A three-helix minibinder on a PTS EIIA type-2 domain: a case study in molecular recognition

The target was a PTS EIIA type-2 domain-containing protein from an unclassified member of Candidatus Omnitrophota. Domains of this family relay phosphate in bacterial sugar uptake.

Target sequence: MQARLSDFFKKDFCSLDLKAATKEGAIREIAALLSKSGKLKDNERFVSDLLGKWRHNPGCFDKKTAIAHSLSESVDGLVAGFGRSKNGIDFNAPDCEKANLVFLIGANPRDLDIYLVMLAKLSKLLSEEFFRRELSSAVTHSEIISIIKRFEVR

The starting design was a minibinder of 94 residues.

Starting design: DEFRREMRRAFRLMIRAIEELEDEDDEERDETNKRIFLIYLSVMIEYLEYEGFDKEFYRKLERLARRFRRNGRESLRDYIEELREVLRDYRDSQ

Modelled complex:
Amino acid sequence: MQARLSDFFKKDFCSLDLKAATKEGAIREIAALLSKSGKLKDNERFVSDLLGKWRHNPGCFDKKTAIAHSLSESVDGLVAGFGRSKNGIDFNAPDCEKANLVFLIGANPRDLDIYLVMLAKLSKLLSEEFFRRELSSAVTHSEIISIIKRFEVR
Amino acid sequence: DEFRREMRRAFRLMIRAIEELEDEDDEERDETNKRIFLIYLSVMIEYLEYEGFDKEFYRKLERLARRFRRNGRESLRDYIEELREVLRDYRDSQ
């Protein structure tokens, strides 16, 4: 009945080893994976929307995680991507910790209600230490998706 | 007209989602709700930027978000009440 995170997170939109060292680089790297969805009308516009005026509020969390998110006319519906970084990426988190788990969520403004639901669901899962540990330890892209599915149905 | 009706509906959805957030005795869940509040507030501000709407209202929301980020140990209930005042003032100015 309700939309699930696993409806949007797919193994093709996940990186287990982000090469980027910067926030902008990480966003570009994950967005490039999302371009394969066929749901991005303009990849550079989507990246620009994510990096726009809200730069001082980049959607970062503490606990070494980040959620980069934006409404964008370039998105058909909602897109969701994931990237993991061994060395961490600076998203200006309040606790000054770098993010090792990076999530990217974009949505068309017409899909605002789904966008709000997905952001809340993801934020609640990321508050759980065991969820973050499982994502950090995953070895395959399929494991990332399986972890998300398992935790969201509890 | 149609545009303004759609914007009002979008804001009602966001306000309802914010009002479902509660202060929690459990510190971890309380912090999670505060993060969700900030996310929702940032979405409201994104929506105004997208629509190119009322700069005074936009500035009030932006200041609230900035204050909450700096003083995130304050009660979520207090910040929700401040948001309600900002929204009320905006509606009264229409």

Its second helix supplied most of the interface. Ile36, Ile39, Tyr40 and Val43 of the binder lay against a target helix, meeting Leu116, Leu119, Ala120 and neighboring residues. Further along, Tyr47 touched the target's Leu71, and Tyr50 reached Glu73 and Pro109. Charged side chains worked nearer the other end, where the binder's Glu28 paired with the target's Lys63 and Arg35 with Asp62. Helix 1 contributed Met14, set against Leu112 and Leu116, and helix 3 contributed Arg69, beside Asn57. All structures and outcomes described here were computed, by predicting each complex and scoring its interface; none was measured.

1. The first candidate carried the substitutions E31A and R35K, and it was favored by the calculation, becoming the running best. Arg35 had formed a salt bridge with the target's Asp62 and lain against Phe61, but it also sat close to the like-charged Lys63. Lys35 kept the salt bridge and gave up the contact with Phe61. Glu31 had only grazed Lys63, and Ala31 touched nothing. Less crowding of positive charge may have helped, though the substitutions were not tested apart.

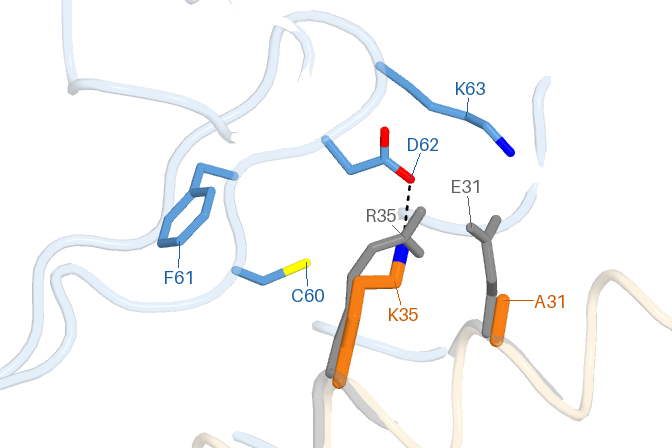
R35K and E31A, with the old side chains in gray, the new ones in orange, and the target's Cys60, Phe61, Asp62 and Lys63 in blue. Only one of the repeated predictions is pictured each time, with dashes for its possible hydrogen bonds; only those that persist from model to model count as bonds in the text.

2. The next candidate paired A10L on helix 1 with L38I on helix 2. It was a poorer predicted binder, and the running best stayed in place. Ala10 had brushed the target's Leu112, and Leu10 rested fully against it. Ile38 likewise gained contact with Pro58, where Leu38 had made only a slight approach to Asn57. Both positions thus gained nonpolar contact, and the contacts do not explain the loss.

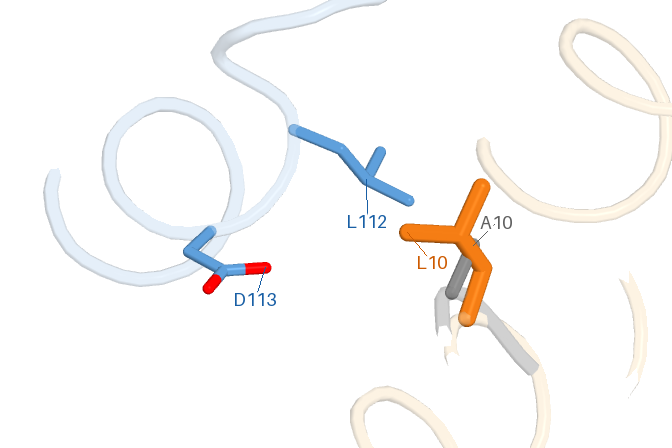
A10L beside the target's Leu112 and Asp113.

3. L13I, E49D and E62D were introduced together. Predicted affinity was essentially unchanged, so none was carried forward. Ile13 kept Leu13's contact with the target's Asp113 but exchanged Leu116 for Leu112. Asp49 formed a salt bridge with Arg55, where Glu49 had only skimmed His56, and the binder's Asp62 came lightly against His56. Elsewhere, Lys35 gained contact with Phe61, while Tyr50 lost its hydrogen bond to the backbone of Glu73. These gains and losses may have offset one another.

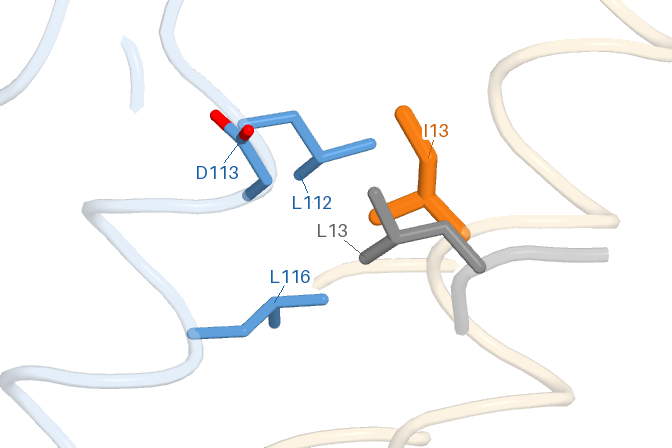
L13I near the target's Leu112, Asp113 and Leu116.

4. Y40F and E46Q came next, and the calculation showed no clear preference; the running best was retained. Tyr40 had hydrogen-bonded to the backbone of the target's Leu116 while its ring covered Leu116 and Ala120. Phe40 lost the hydrogen bond but kept the ring contacts. Gln46 preserved Glu46's hydrogen bonds to Ser70 and to the backbone of Leu71, along with its contact with the Leu71 side chain. An uncharged amide evidently could serve this polar spot in the model.

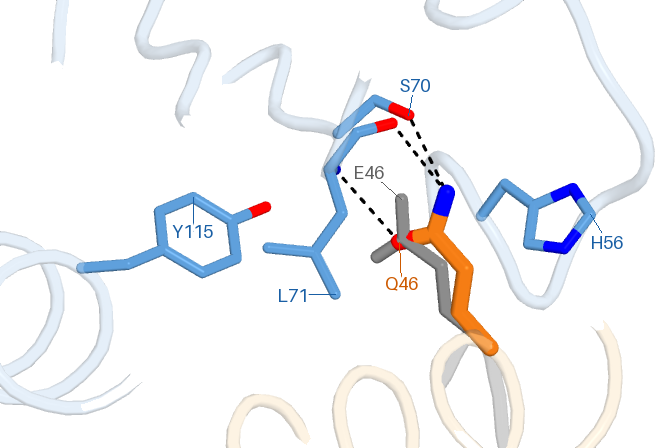
E46Q near the target's His56, Ser70, Leu71 and Tyr115.

5. In this candidate L13F was joined to Y40R. The modelled interaction was neither stronger nor weaker overall, and the running best stood. Phe13 kept contact with the target's Leu116 but not Asp113, while Arg40 lost the hydrogen bond and nearly all of Tyr40's surface contact, only skimming Ala120. The binder also shifted on the target: Met14 came away from Leu112 and Leu116, while Ile39 gained Phe61. Because the whole placement moved, the result says little about either side chain alone.

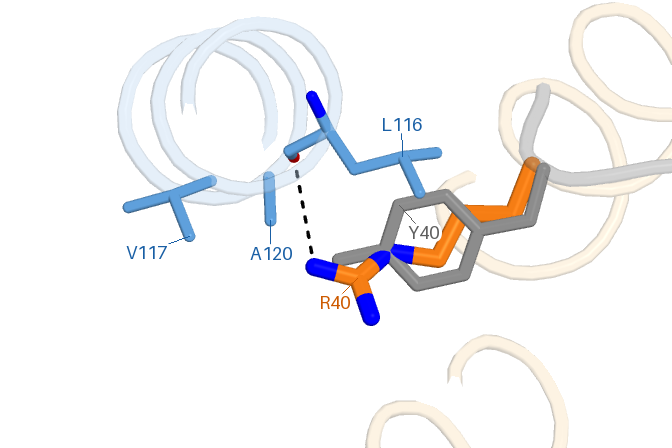
Y40R near the target's Leu116, Val117 and Ala120.

6. E28D and E49A were tried as a pair, and predicted affinity again stayed level, leaving the running best unchanged. Glu28 had lain loosely near the target's Lys63 and Ser127; the shorter Asp28 reached neither. Ala49 settled against Trp54, whereas Glu49 had only skimmed His56. Tyr50 lost its backbone hydrogen bond to Glu73, while Lys35 and Ile39 gained contact with Phe61. The modelled interface seemed to have little need of an acid at either position.

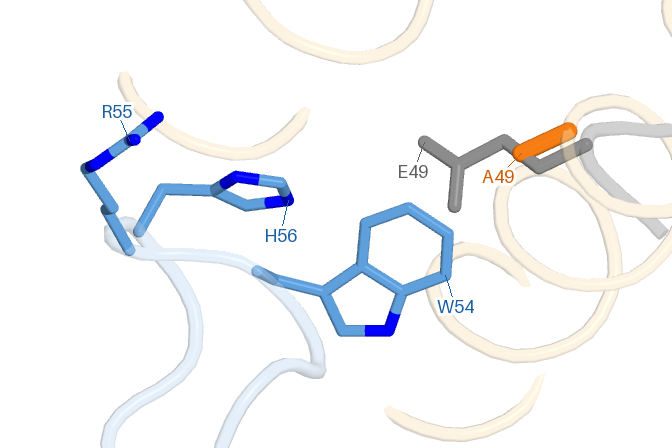
E49A near the target's Trp54, Arg55 and His56.

7. K35E reversed a charge, and Y50W enlarged an aromatic side chain. Together they were disfavored by the calculation, and neither was kept. Lys35 had formed a salt bridge with the target's Asp62; Glu35 could not, and lay against Phe61 instead. Trp50 still touched Glu73 and Pro109 but lost Ser72, and its hydrogen bond now went to the Glu73 side chain rather than the backbone. Placing an acid near Asp62 is a plausible cause, although Y50W may also have contributed.

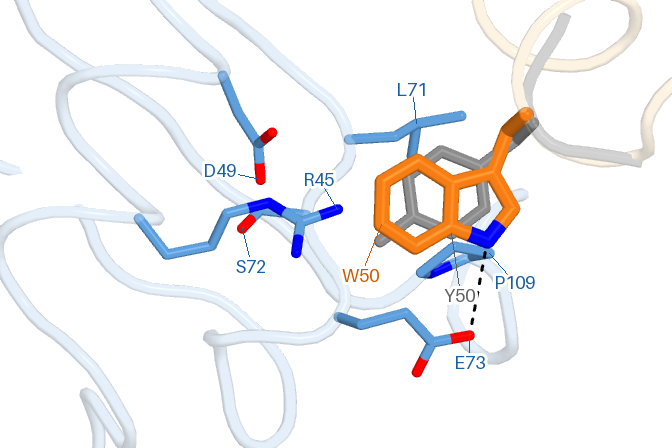
Y50W near the target's Arg45, Asp49, Leu71, Ser72, Glu73 and Pro109.

8. L13W and V43M both put larger side chains at the interface. The candidate was a far poorer predicted binder, and the running best remained. Leu13 had met the target's Asp113 and Leu116, and Val43 had met Tyr115 and Leu116. With the replacements, the prediction no longer settled on a reliable placement, so no new contacts can be read from it. Excess bulk in a close-fitting region may be responsible, but which substitution did the damage is unknown.

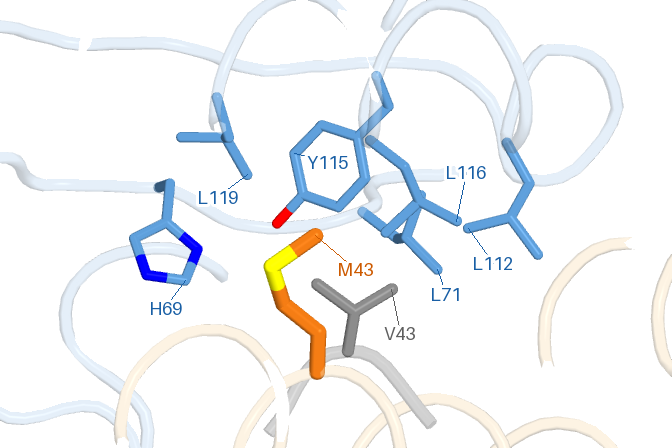
V43M near the target's His69, Leu71, Leu112, Tyr115, Leu116 and Leu119.

9. M14W and E49W added tryptophans on separate helices. The calculation rated the candidate on a par with the running best, which was kept. Trp14 lost Met14's contact with the target's Leu112 and only skimmed Leu116. Trp49, by contrast, lay against Trp54, and Lys35 gained contact with Phe61. The new aromatic contact may have compensated for what was lost at position 14.

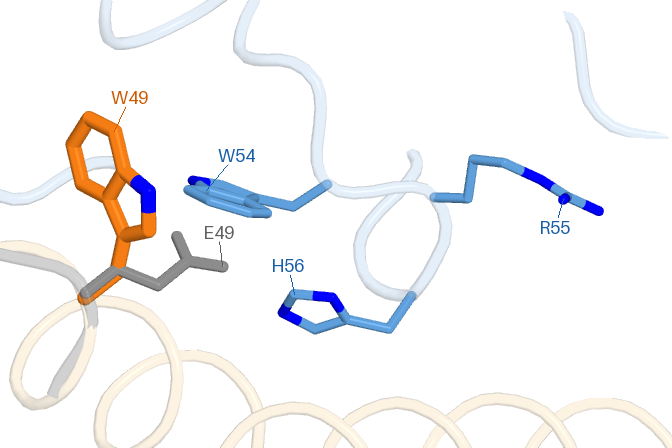
E49W near the target's Trp54, Arg55 and His56.

10. T32L and R69L replaced polar side chains with leucine. The modelled interaction became weaker, and the substitutions were dropped. Leu32 kept Thr32's contacts with the target's Lys124 and Ser127, and Leu69 gained contact with His56, where Arg69 had no lasting partner. Tyr50 lost its backbone hydrogen bond to Glu73, but that loss had also accompanied candidates that held level. The contacts therefore leave the poorer result unexplained.

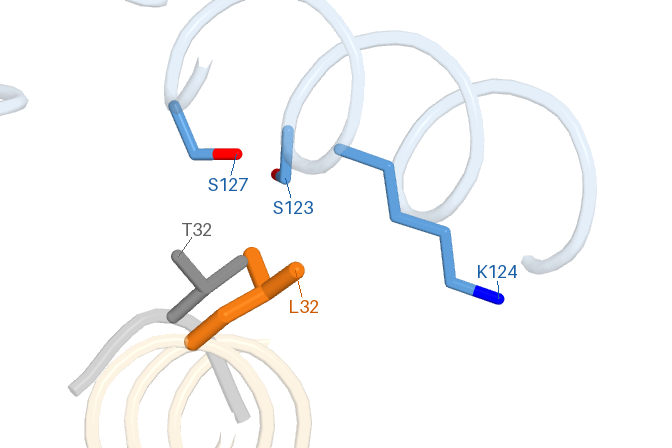
T32L near the target's Ser123, Lys124 and Ser127.

11. Y40M, Y47A and E49D were combined, and predicted affinity was much lower; the running best was unchanged. Met40 kept the target's Leu116 but lost Ala120 and the hydrogen bond to the Leu116 backbone. Ala47 retained only a trace of Tyr47's contact with Leu71. Met14 and Ile36 also lost contacts, while Phe3 gained Pro109 and Ala10 gained Leu112. Removing large aromatic surface from the center of helix 2 probably hurt, but the shares of Y40M and Y47A cannot be separated.

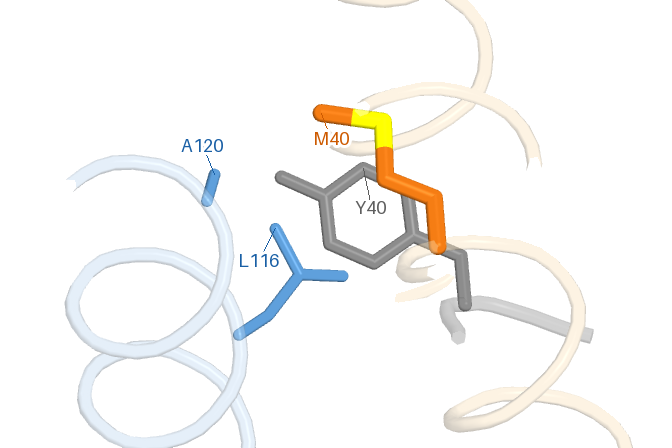
Y40M near the target's Leu116 and Ala120.

12. A10F and E49W were tested together. The result was neutral, and the running best was not replaced. Phe10 lay against the target's Leu112, which Ala10 had only brushed. Trp49 made no lasting contact this time, unlike its earlier placement against Trp54. The added aromatic contact at position 10 brought no predicted advantage in this pairing.

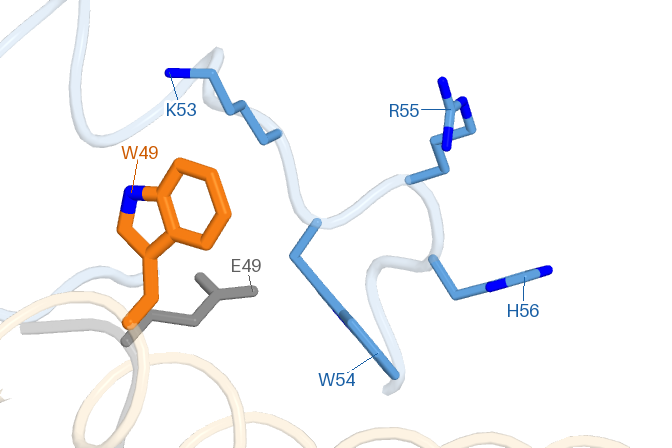
E49W near the target's Lys53, Trp54, Arg55 and His56.

13. E28M and E49L exchanged acids for nonpolar side chains, with no meaningful change in predicted affinity; neither was adopted. Met28 stayed only loosely near the target's Ser127, and Leu49 found no partner. Elsewhere, Thr32 gained a hydrogen bond to Ser127 and Tyr50 one to the Glu73 side chain, while Met14 lost Leu116. As before, the original acids at positions 28 and 49 appeared dispensable in the model.

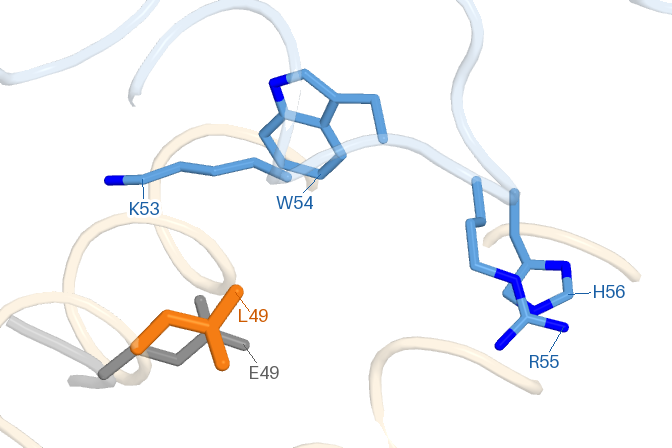
E49L near the target's Lys53, Trp54, Arg55 and His56.

14. E6I was combined with Y40F. This was a better predicted binder, and it became the running best. Ile6 only skimmed the target's Leu112, and Phe40 kept the contacts with Leu116 and Ala120 without Tyr40's hydrogen bond. The larger changes lay nearby: Arg9 formed a salt bridge with Asp113, and the backbone of Ala17 hydrogen-bonded to Lys124, while Met14 lost Leu112 and Leu116. The new pairing of opposite charges may have helped, though the separate effects of E6I and Y40F remain unknown.

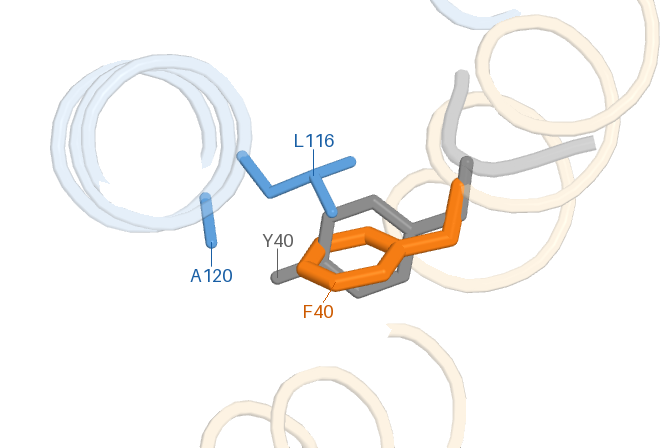
Y40F near the target's Leu116 and Ala120.

15. F40I and R69Q were then applied to this new background. The calculation disfavored them, and the running best held. Ile40 kept the target's Leu116 but lost Ala120, while Gln69 skimmed Pro58 much as Arg69 had. Arg9 lost its side-chain packing against Asp113, and the Ala17 backbone hydrogen bond to Lys124 disappeared. Loss of the aromatic ring at position 40 is a possible reason, although Y40R had held level in its shifted placement.

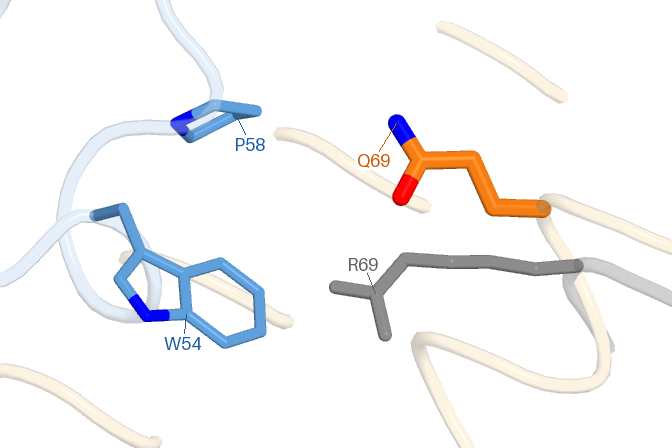
R69Q near the target's Trp54 and Pro58.

16. T32V, E46Q and A65Y were introduced as a set. Predicted affinity was higher, and all were carried forward. Val32 kept Thr32's contacts with the target's Lys124 and Ser127. Gln46 preserved the hydrogen bonds to Ser70 and the Leu71 backbone, and exchanged contact with the Ser70 side chain for contact with Trp54. Tyr65 came lightly against Asn57 and Pro58, where Ala65 had touched nothing. That extra aromatic surface may have contributed, but the set does not show which substitution mattered.

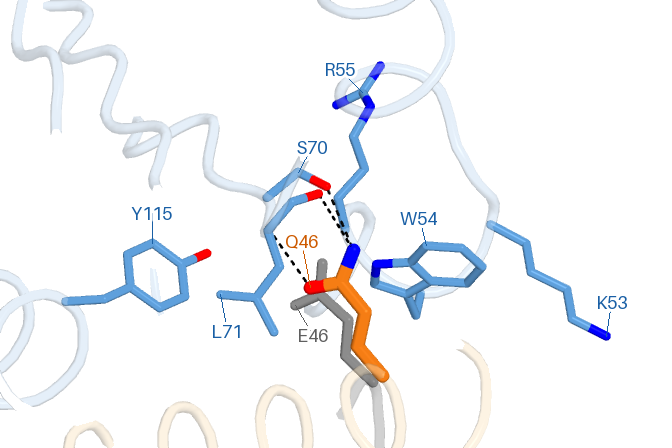
E46Q near the target's Lys53, Trp54, Arg55, Ser70, Leu71 and Tyr115.

17. E20G, in a loop, accompanied Y50I on helix 2. The calculation favored the pair, and it became the running best. Neither Glu20 nor Gly20 touched the target. Tyr50 had hydrogen-bonded to the target's Asp49 and to the backbone of Leu71; Ile50 gave up those bonds but kept contact with Leu71, Glu73 and Pro109. Leu13 gained Val117, while Val32 lost Ser127. A compact nonpolar side chain may suit position 50, though E20G could also have played a part.

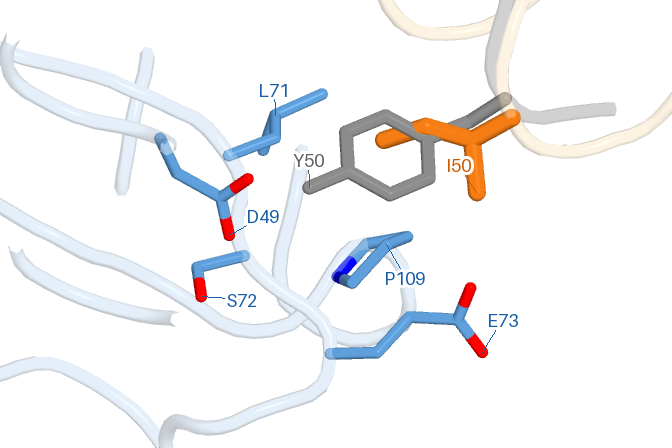
Y50I near the target's Asp49, Leu71, Ser72, Glu73 and Pro109.

This last candidate was the overall best, with predicted affinity far above that of the starting design and a confidently predicted interface.

Final design: DEFRRIMRRAFRLMIRAIEGLEDEDDEERDAVNKKIFLIFLSVMIQYLEIEGFDKEFYRKLERLYRRFRRNGRESLRDYIEELREVLRDYRDSQ

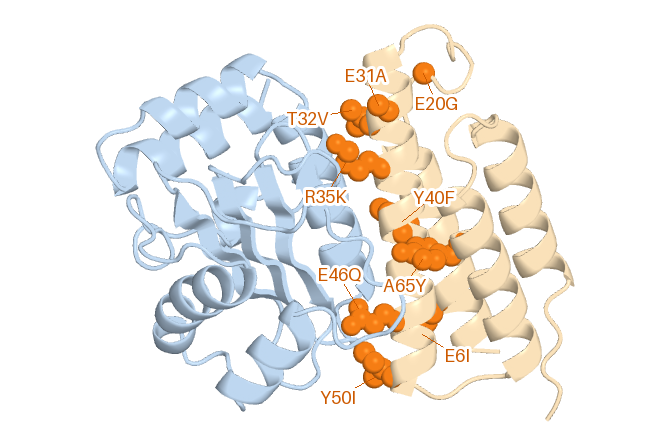
The whole final complex, with the target in pale blue, the binder in pale orange, and the side chains that differ from the start as orange spheres.

What this target wants from a binder, as far as the predictions go, is a mostly nonpolar helix 2 with polar contacts placed around it. Ile36, Ile39, Phe40, Val43 and Tyr47 form its core, against target residues that include Leu71, Leu116, Leu119 and Ala120. The predictions favor an aromatic side chain at position 40, where the tyrosine hydroxyl seems dispensable. They advise caution about trimming Tyr47 or enlarging Val43 and Leu13, since the candidates that did so fared much worse, though always with other changes present.

Around that core, Lys35 suits the target's Asp62, and an acid there is best avoided. Gln46 serves Ser70 and the Leu71 backbone without needing a charge. Position 50 accepts isoleucine against Leu71 and Pro109, while tryptophan appeared only in a weaker pairing. On helix 1, a basic Arg9 matches Asp113; on helix 3, Tyr65 in the final model contacts His56 and hydrogen-bonds to its backbone.

Positions 28 and 49 tolerated varied replacements and offer little leverage. The broader caution is that added contact was not reliably rewarded: A10L with L38I, and T32L with R69L, gained nonpolar contact yet were predicted to bind less well.